# Editing a minibinder against a LAGLIDADG protein

The target is a homing endonuclease LAGLIDADG domain-containing protein from Bacillaceae.

Target sequence: MDIQQASRLLNVAGKQTSYQNNCIKEKVDLYENYYQLEKDRDKWKYGLFMVERQNNPYFKVQKEFDKETEGAKYFFLDRLSSFYFSTKIKPFMNSHSELDIGGSNFDENKLYKAMSILSIPSSLLVTSKSKIKNRAIMITNEDATNSIVSLVDNSGNIIKSTIPISKQRALLIAFKKVYMLYLFENEVTKLMQSENIQGDFSDNDINIFLS

Starting binder: SEAAVNKLVAELEKAKTDAEFEKAMEGPDFFDEKEVRQVKSKLVAKHPELEKKYDKTHEKLKF

Predicted starting complex, target first:
């Protein structure tokens, strides 16, 4: 994936971007900060371009890549994930106050109810290693008060985990991650196919999207 | 919301241990990326010495 392909994919998904030789950036209104990926000498630099009314603009670099293909993939995944959170996940949470997602009354039954409303397969959330059949989000008890939320592969290997967190917090994180994983596997894959762009996403790439 | 951002900033200011700070940093799970940036911006404006700790804790809590 190059910056032209990343821009094309984001624009088709509804996230407006522009590209030129050696730069891809978000399209934003006047005086808004925006993310960009820009080549600077031997590095591709990703970060937030700060637009201040009273000061000179400046670039806050967050990540660097040796290759355009690594940087373009990161830009695509990170920007699309942010776009899906703001346009899909947060609006769903706001429109379903009865589920109390992240509140004191949110529980496992309501998490499965949220998944049912969204048509997310129940198999995408597992509670033990023995139930893993495909890439999934796993929630496990650390002790009586704490849980860990993990991304797992189809062999049961843990790709990434939270630290131990409260069980109530773990349910919220599990909801956000399972919804993002569903969007990755259904919307990102479909988007890549429709634009005839090949992407070989590693477990690390999936974790970027889920973060 | 701005109120939720200010509440989290206050909780981070009151944290006396690394464990308390880390627990408070679980608070913004509903925050979009703009709100997350606002928390950091407000905290660091008052306490520049906390920027490194904030960044370290934020990276640790990422999935």
């Amino acid at each position: 994936m190059d910056i032209q392909q990343a821009s094309r994919l984001l624009n088709v998904a509804g996230k407006q971007t522009s590209y030129q030789n050696n730069c891809i950036k978000e399209k934003v209104d006047l005086y808004e900060n925006y993310y960009q990926l820009e080549k600077d000498r031997d590095k591709w630099k990703y970060g937030l371009f700060m637009v201040e009314r009273q000061n000179n603009p400046y670039f806050k670099v967050q990540k660097e890549f040796d290759k355009e293909t690594e940087g373009a993939k990161y830009f695509f995944l990170d920007r699309l994930s942010s776009f899906y959170f703001s346009t899909k996940i947060k609006p769903f949470m706001n429109s379903h106050s009865e589920l109390d997602i992240g509140g004191s009354n949110f529980d496992e039954n309501k998490l499965y109810k949220a998944m049912s409303i969204l048509s997310i397969p129940s198999s995408l959330l597992v509670t033990s290693k023995s139930k893993i059949k495909n890439r999934a989000i796993m929630i496990t008890n650390e002790d009586a008060t704490n849980s860990i939320v993990s991304l797992v592969d189809n062999s049961g290997n843990i790709i990434k985990s939270t630290i131990p967190i409260s069980k109530q917090r773990a349910l919220l994180i599990a909801f956000k991650k399972v919804y993002m994983l569903y969007l990755f596997e259904n919307e990102v894959t479909k988007l890549m196919q429709s634009e005839n762009i090949q992407g070989d996403f590693s477990d690390n790439d999936i974790n970027i999207f889920l973060s | 919301s701005e109120a939720a951002v200010n509440k989290l900033v206050a909780e981070l200011e009151k944290a006396k241990t690394d464990a308390e700070f880390e627990k408070a940093m679980e608070g913004p799970d509903f925050f979009d990326e703009k709100e997350v940036r606002q928390v950091k911006s407000k905290l660091v404006a008052k306490h520049p010495e906390l920027e490194k700790k904030y960044d370290k804790t934020h990276e640790k809590l990422k999935f």

All structures and outcomes here are computed predictions, untested by experiment.

## Mutant 1

The binder's Glu33 is changed to Asp, and the predicted outcome is a decline in binding. The shorter acid keeps the salt bridge to target Arg79 and the hydrogen bond to target Ser82. Elsewhere, binder Asp29 loses contact with target Leu172, which may explain the cost. The starting design remains the baseline.

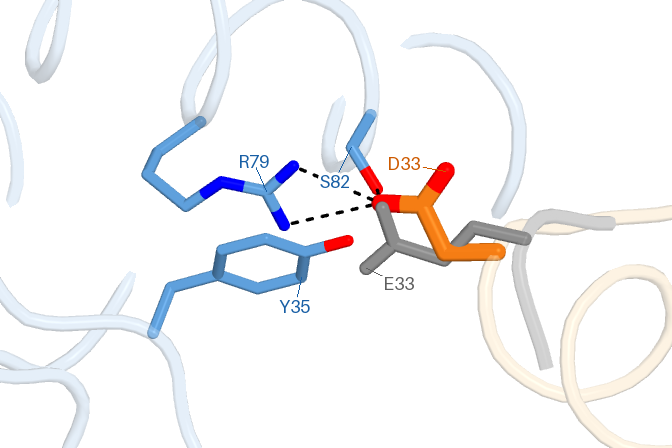
Glu33 to Asp, with the old side chain gray, the new one orange, and target Tyr35, Arg79 and Ser82 blue. Here and below, any dashes link polar atoms that lie close in one sampled model; the text follows the consensus of the predictions, so the two can differ.

## Mutant 2

Once Glu33 is changed to Met, the binder is predicted to grip far more loosely than the baseline. No reliable placement emerges. Methionine is uncharged, so losing the salt bridge to target Arg79 is a plausible cause. The edit is dropped.

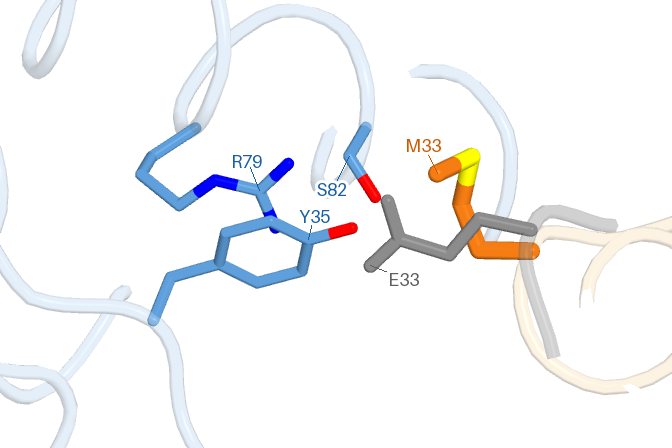
Glu33 to Met, overlaid on the earlier pose beside target Tyr35, Arg79 and Ser82.

## Mutant 3

If the binder is given Phe63 to Arg, it is expected to bind far worse. The terminal ring had occupied a pocket lined by target Val149, Leu151, Lys160 and Lys177, whereas the mutant cannot be placed with confidence. A positive charge probably suits neither the greasy lining nor the lysines. Phe63 stays.

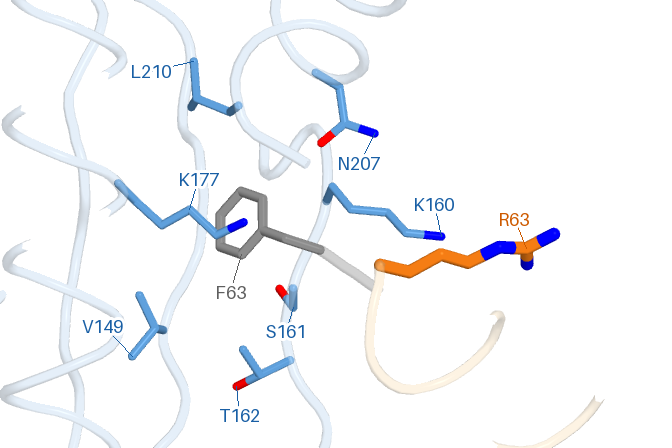
Phe63 to Arg, overlaid on the earlier pose near target Val149, Lys160 and Lys177.

## Mutant 4

The binder receives Glu33 to Asp and His58 to Leu, and the predicted outcome is an improvement. Asp33 again holds target Arg79 and Ser82. Since that edit alone did worse, the gain points to Leu58, in the binder's fourth helix. Neither residue at 58 steadily touches the target, so the contacts do not explain the benefit. This mutant becomes the baseline.

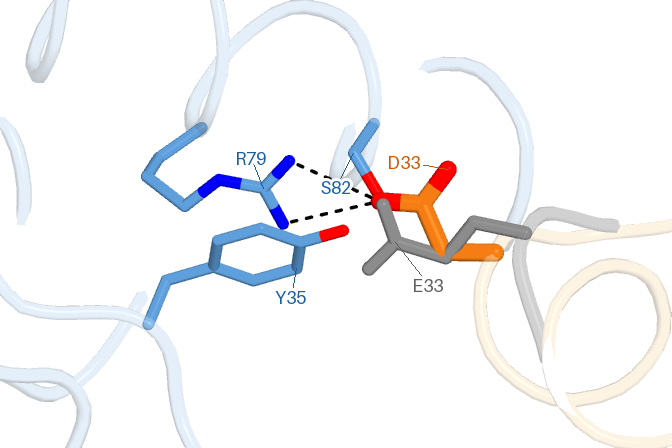
Glu33 to Asp beside target Tyr35, Arg79 and Ser82.

## Mutant 5

With Glu26 to Ala and Lys34 to Asn, the binder's modelled grip is far looser than the baseline's. Binder Glu26 had rested against target Arg169, and binder Lys34 had paired with target Glu32. The mutant has no dependable pose, and either loss could be responsible. Both edits are dropped.

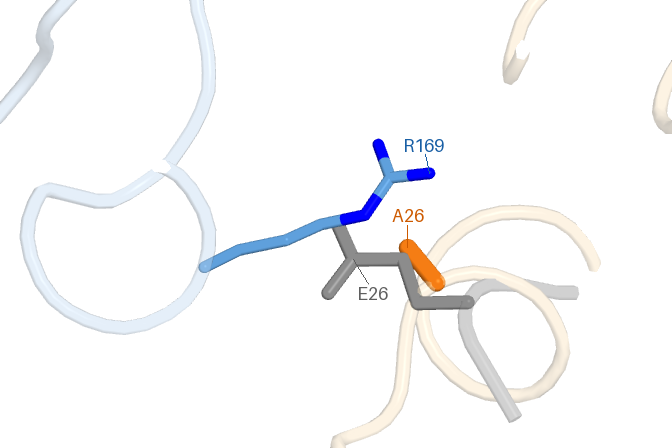
Glu26 to Ala, overlaid on the earlier pose beside target Arg169.

## Mutant 6

Given Asp29 to Tyr and Lys60 to Leu, the binder is expected to bind worse. Asp29, in its second helix, had formed a salt bridge with target Arg169 and leaned on target Leu172; tyrosine only grazes them. Leu60 likewise keeps little of the lysine's contact with target Ile163. The baseline stands.

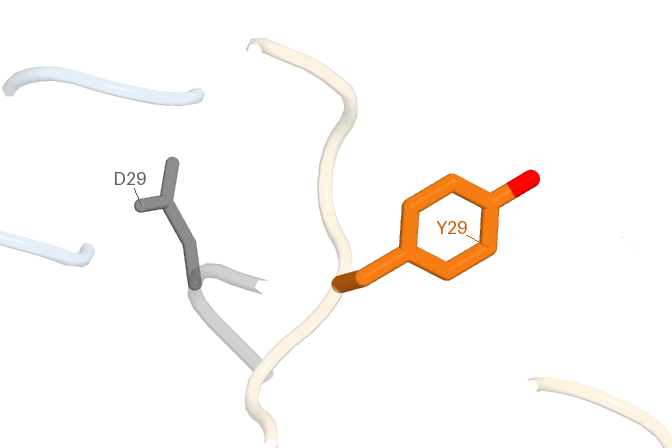
Asp29 to Tyr, with the old binder overlaid on the new pose.

## Mutant 7

The edits are Lys60 to Val and Lys62 to Trp, and predicted binding improves. The binder shifts, and position 62, previously without a steady contact, fills the pocket that binder Phe63 had occupied. Trp62 also hydrogen bonds to target Lys177 and Ser211, while Val60 gains a backbone-to-backbone hydrogen bond with target Ile163. Both ring burial and backbone pairing may contribute. This is the new baseline.

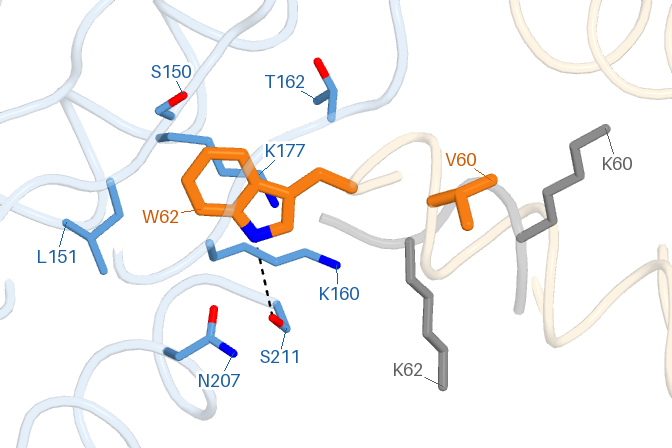
Lys62 to Trp and Lys60 to Val, with target Leu151, Lys160, Lys177 and Ser211.

## Mutant 8

Once Glu26 goes to Trp and Phe30 to Val, the binder is predicted to hold far more loosely. Trp26 reaches target Leu172 and Ile173 but gives up a hydrogen bond to target Ser166. Val30 retains target Phe85 and Met93 while losing Ile89, Leu172 and Lys176. Valine may be too small for this broad patch, though neither edit is isolated. Neither is kept.

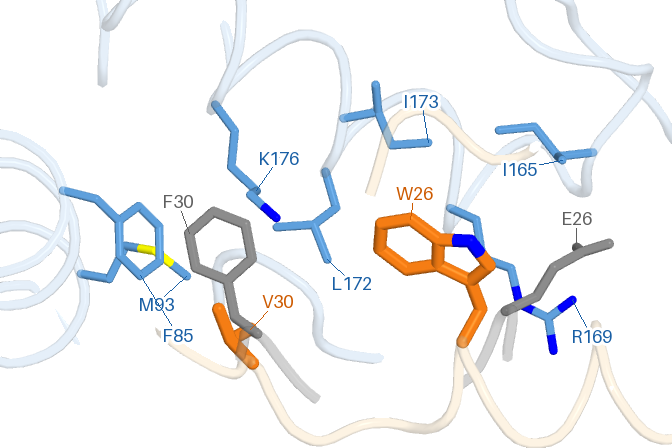
Phe30 to Val and Glu26 to Trp, with target Phe85, Met93, Arg169 and Leu172.

## Mutant 9

If the binder takes Glu22 to Met and Asp32 to Ile, it is expected to bind far worse. Met22 settles against target Ile163. In the binder's loop, Ile32 still touches target Phe85 and Lys90 but cannot form the salt bridge to that lysine. Binder Glu26 also loses its contacts, and these losses may outweigh the added packing. The baseline is unchanged.

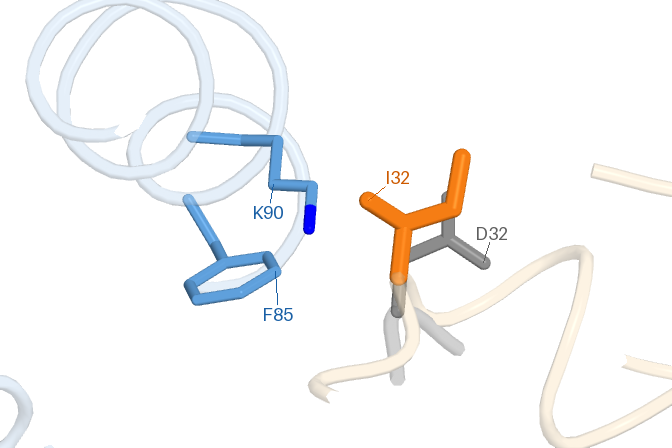
Asp32 to Ile beside target Phe85 and Lys90.

## Mutant 10

The binder's Phe63 is changed to Asp, and the computed outcome is a steep decline. In the baseline, this ring lies outside the pocket, against target Arg169; the mutant finds no trustworthy placement. An acid might seem a good partner for arginine, but the ring's broad surface probably matters more. Phe63 is retained.

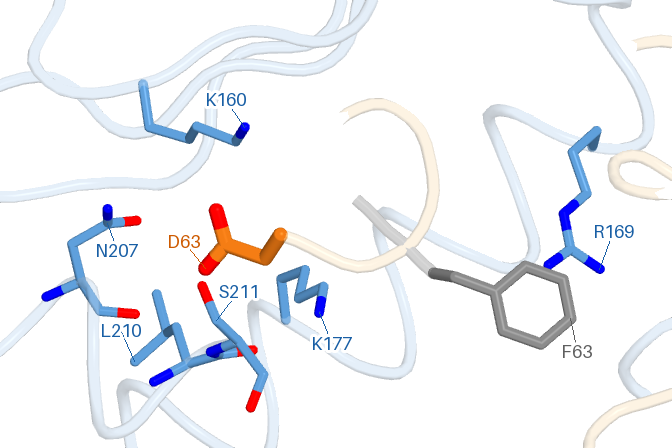
Phe63 to Asp, overlaid on the earlier pose near target Lys160, Arg169 and Lys177.

## Mutant 11

With Phe31 to Trp and Val60 to Ser, the binder's predicted grip loosens. Either ring at 31 only brushes target Phe85 and Lys176, and Ser60 preserves the packing and backbone bond with target Ile163. The contacts leave this decline unexplained, and both edits are dropped.

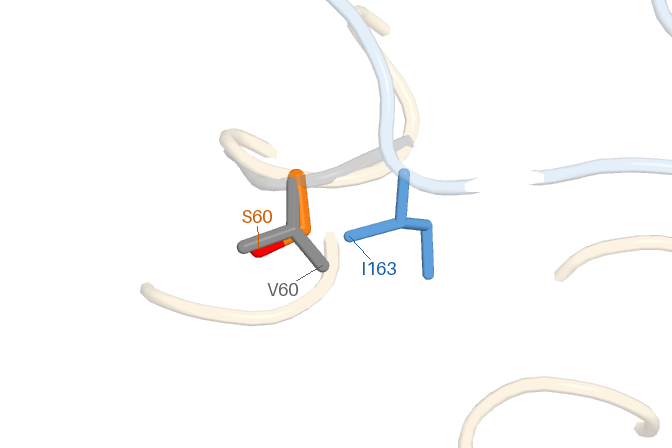
Val60 to Ser beside target Ile163.

## Mutant 12

Given Leu61 to Met and Trp62 to Lys, the binder is expected to bind about as well as the baseline. Lys62 gives up the pocket and the pose shifts. Met61 extends beyond target Ile163 to Ile165, Arg169 and Ile173, while binder Asp29 regains its salt bridge to target Arg169. These gains may offset the missing tryptophan. The baseline stays.

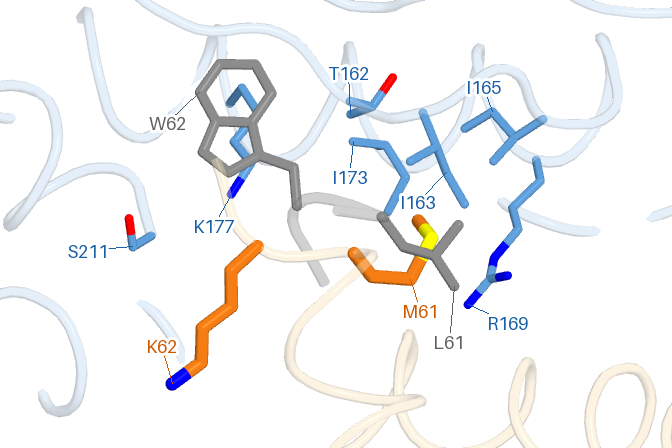
Trp62 to Lys and Leu61 to Met, with target Ile163, Ile165, Arg169 and Lys177.

## Mutant 13

The binder receives Glu26 to Asp and Asp33 to Leu, and predicted binding falls sharply. The pose becomes uncertain. Leucine cannot reproduce the polar bonds to target Arg79 and Ser82, and the shorter Asp26 may no longer reach the backbone of target Ser166. Neither edit is kept.

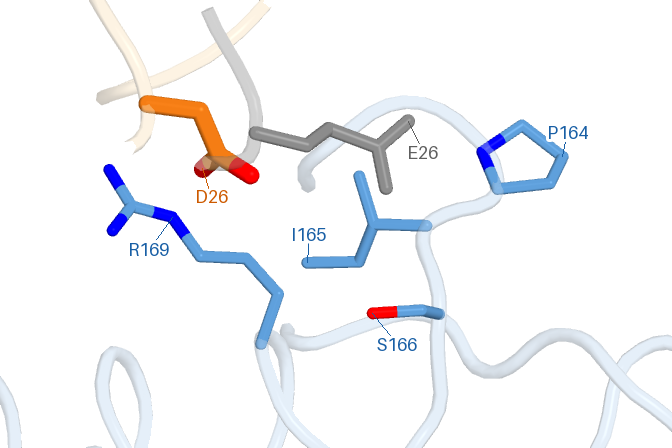
Glu26 to Asp near target Pro164, Ile165, Ser166 and Arg169.

## Mutant 14

Once Val60 is changed to Ala, the binder is predicted to grip about as tightly as the baseline. Alanine still touches target Ile163 and keeps the backbone bond, while binder Glu59 gains a salt bridge to target Lys160. Valine's extra bulk seems dispensable, but the baseline keeps it.

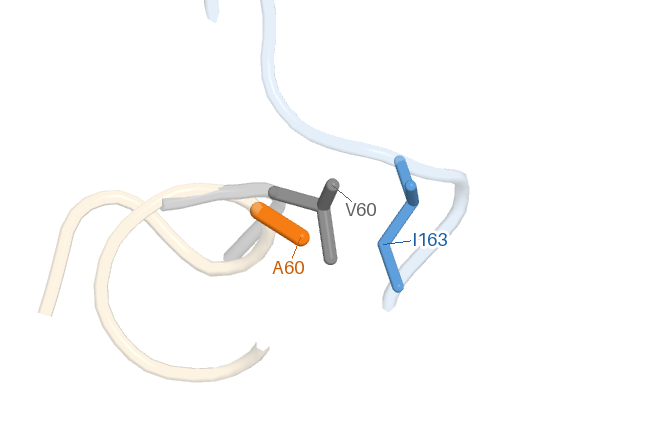
Val60 to Ala beside target Ile163.

## Mutant 15

If the binder is given Pro28 to Leu, it is expected to bind better. Proline only skimmed target Gly102 and Leu172, and leucine makes no lasting contact. Binder Asp29, however, recovers target Arg169, Leu172 and Lys176, as binder Glu26 and Gly27 surrender hydrogen bonds. Proline constrains a backbone, so replacing it may let the second helix settle differently. Leu28 joins the baseline.

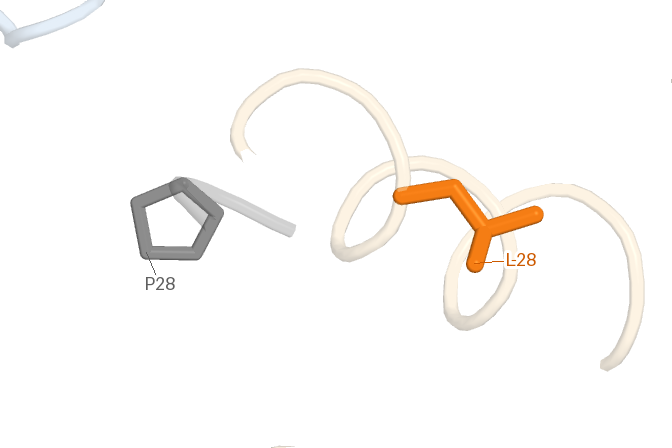
Pro28 to Leu, with the old binder overlaid on the new pose.

## Mutant 16

The binder's Arg37 is changed to Met, and the predicted outcome is an improvement. From the third helix, arginine had hydrogen bonded to target Tyr35 and touched Leu48, but its charge sat near target Arg79. Methionine makes only glancing contacts, so relief of repulsion probably outweighs the lost bond. Binder Phe30 also gains contacts with target Lys90 and Met93. Met37 is carried forward.

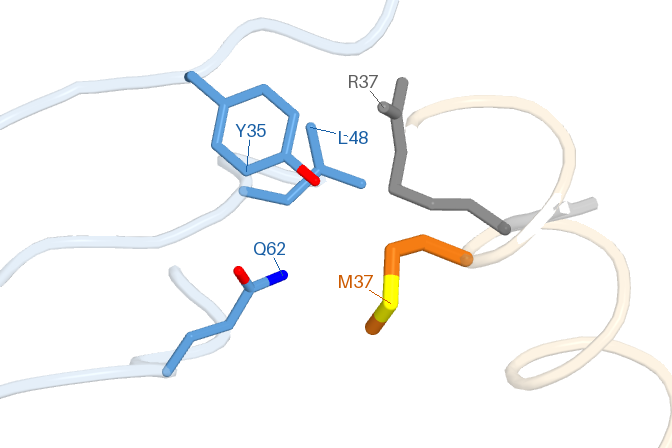
Arg37 to Met beside target Tyr35, Leu48 and Gln62.

## Mutant 17

With Glu26 to Gln and Asp29 to Leu, the binder's modelled grip is far looser. Gln26 hydrogen bonds to target Arg169, and Leu29 lies against target Leu172 and Ile173, but the salt bridge from 29 is gone. Removing both acids probably leaves that arginine's charge poorly matched. The baseline stands.

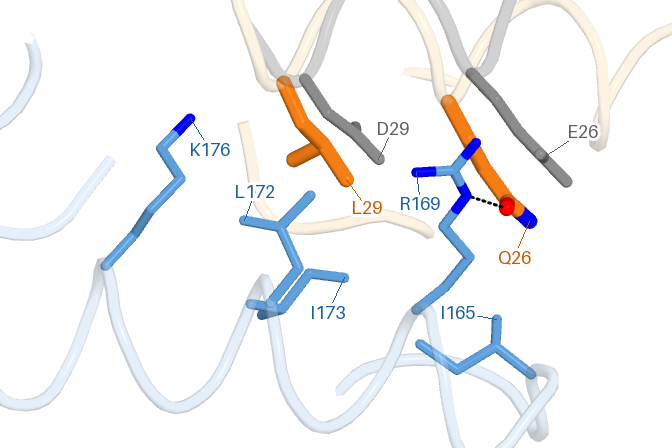
Asp29 to Leu and Glu26 to Gln, with target Arg169, Leu172, Ile173 and Lys176.

## Mutant 18

Given Asp33 to Glu and Val60 to Glu, the binder is expected to bind far worse. Glu60 keeps the backbone bond to target Ile163, but the pose shifts: Glu33 loses its bonds to target Arg79 and Ser82, and binder Asp29 releases target Arg169. Glu33 made those bonds in the starting design, so length alone is an unlikely explanation. Both edits are dropped.

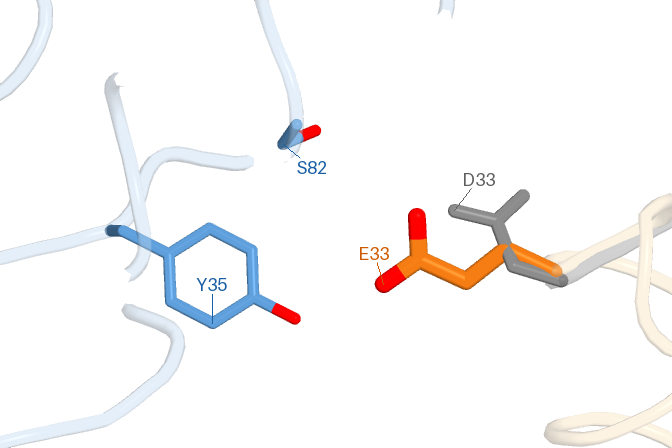
Asp33 to Glu near target Tyr35 and Ser82, with the old binder overlaid on the new pose.

## What this target wants from a binder

The best design is mutant 16, predicted to bind far better than the start, with a confidently modelled interface. It carries Pro28 to Leu, Glu33 to Asp, Arg37 to Met, His58 to Leu, Lys60 to Val and Lys62 to Trp.

Final binder: SEAAVNKLVAELEKAKTDAEFEKAMEGLDFFDDKEVMQVKSKLVAKHPELEKKYDKTLEVLWF

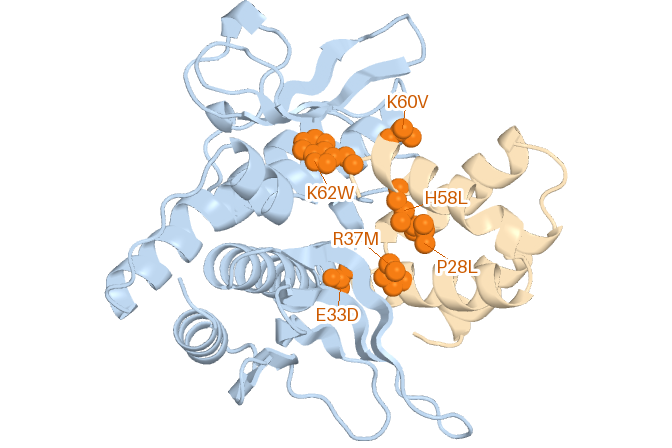
The final complex, with the target pale blue, the binder pale orange and the changed side chains as orange spheres.

The predictions favor acids at binder positions 29 and 33, facing target Arg169 and Arg79, with a large hydrophobic ring at 30 against target Met93 and Leu172. They also favor keeping binder Glu26, Asp32 and Lys34, the last now paired with the target's own Glu26. Much of this evidence comes from paired edits.

At the binder's tail, they favor a small nonpolar residue at 60, its backbone paired with target Ile163, and an aromatic ring in the pocket around target Val149 and Leu151. Trp62 supplies that ring, although its loss is tolerated alongside Met61. At binder positions with little direct contact, they prefer leucine at 28 and 58 and neutral methionine at 37.

The changes to avoid, by these predictions, are replacing the binder's salt-bridging acids with hydrophobic residues, swapping its Phe63 for a charged residue, and placing a positive charge beside target Arg79.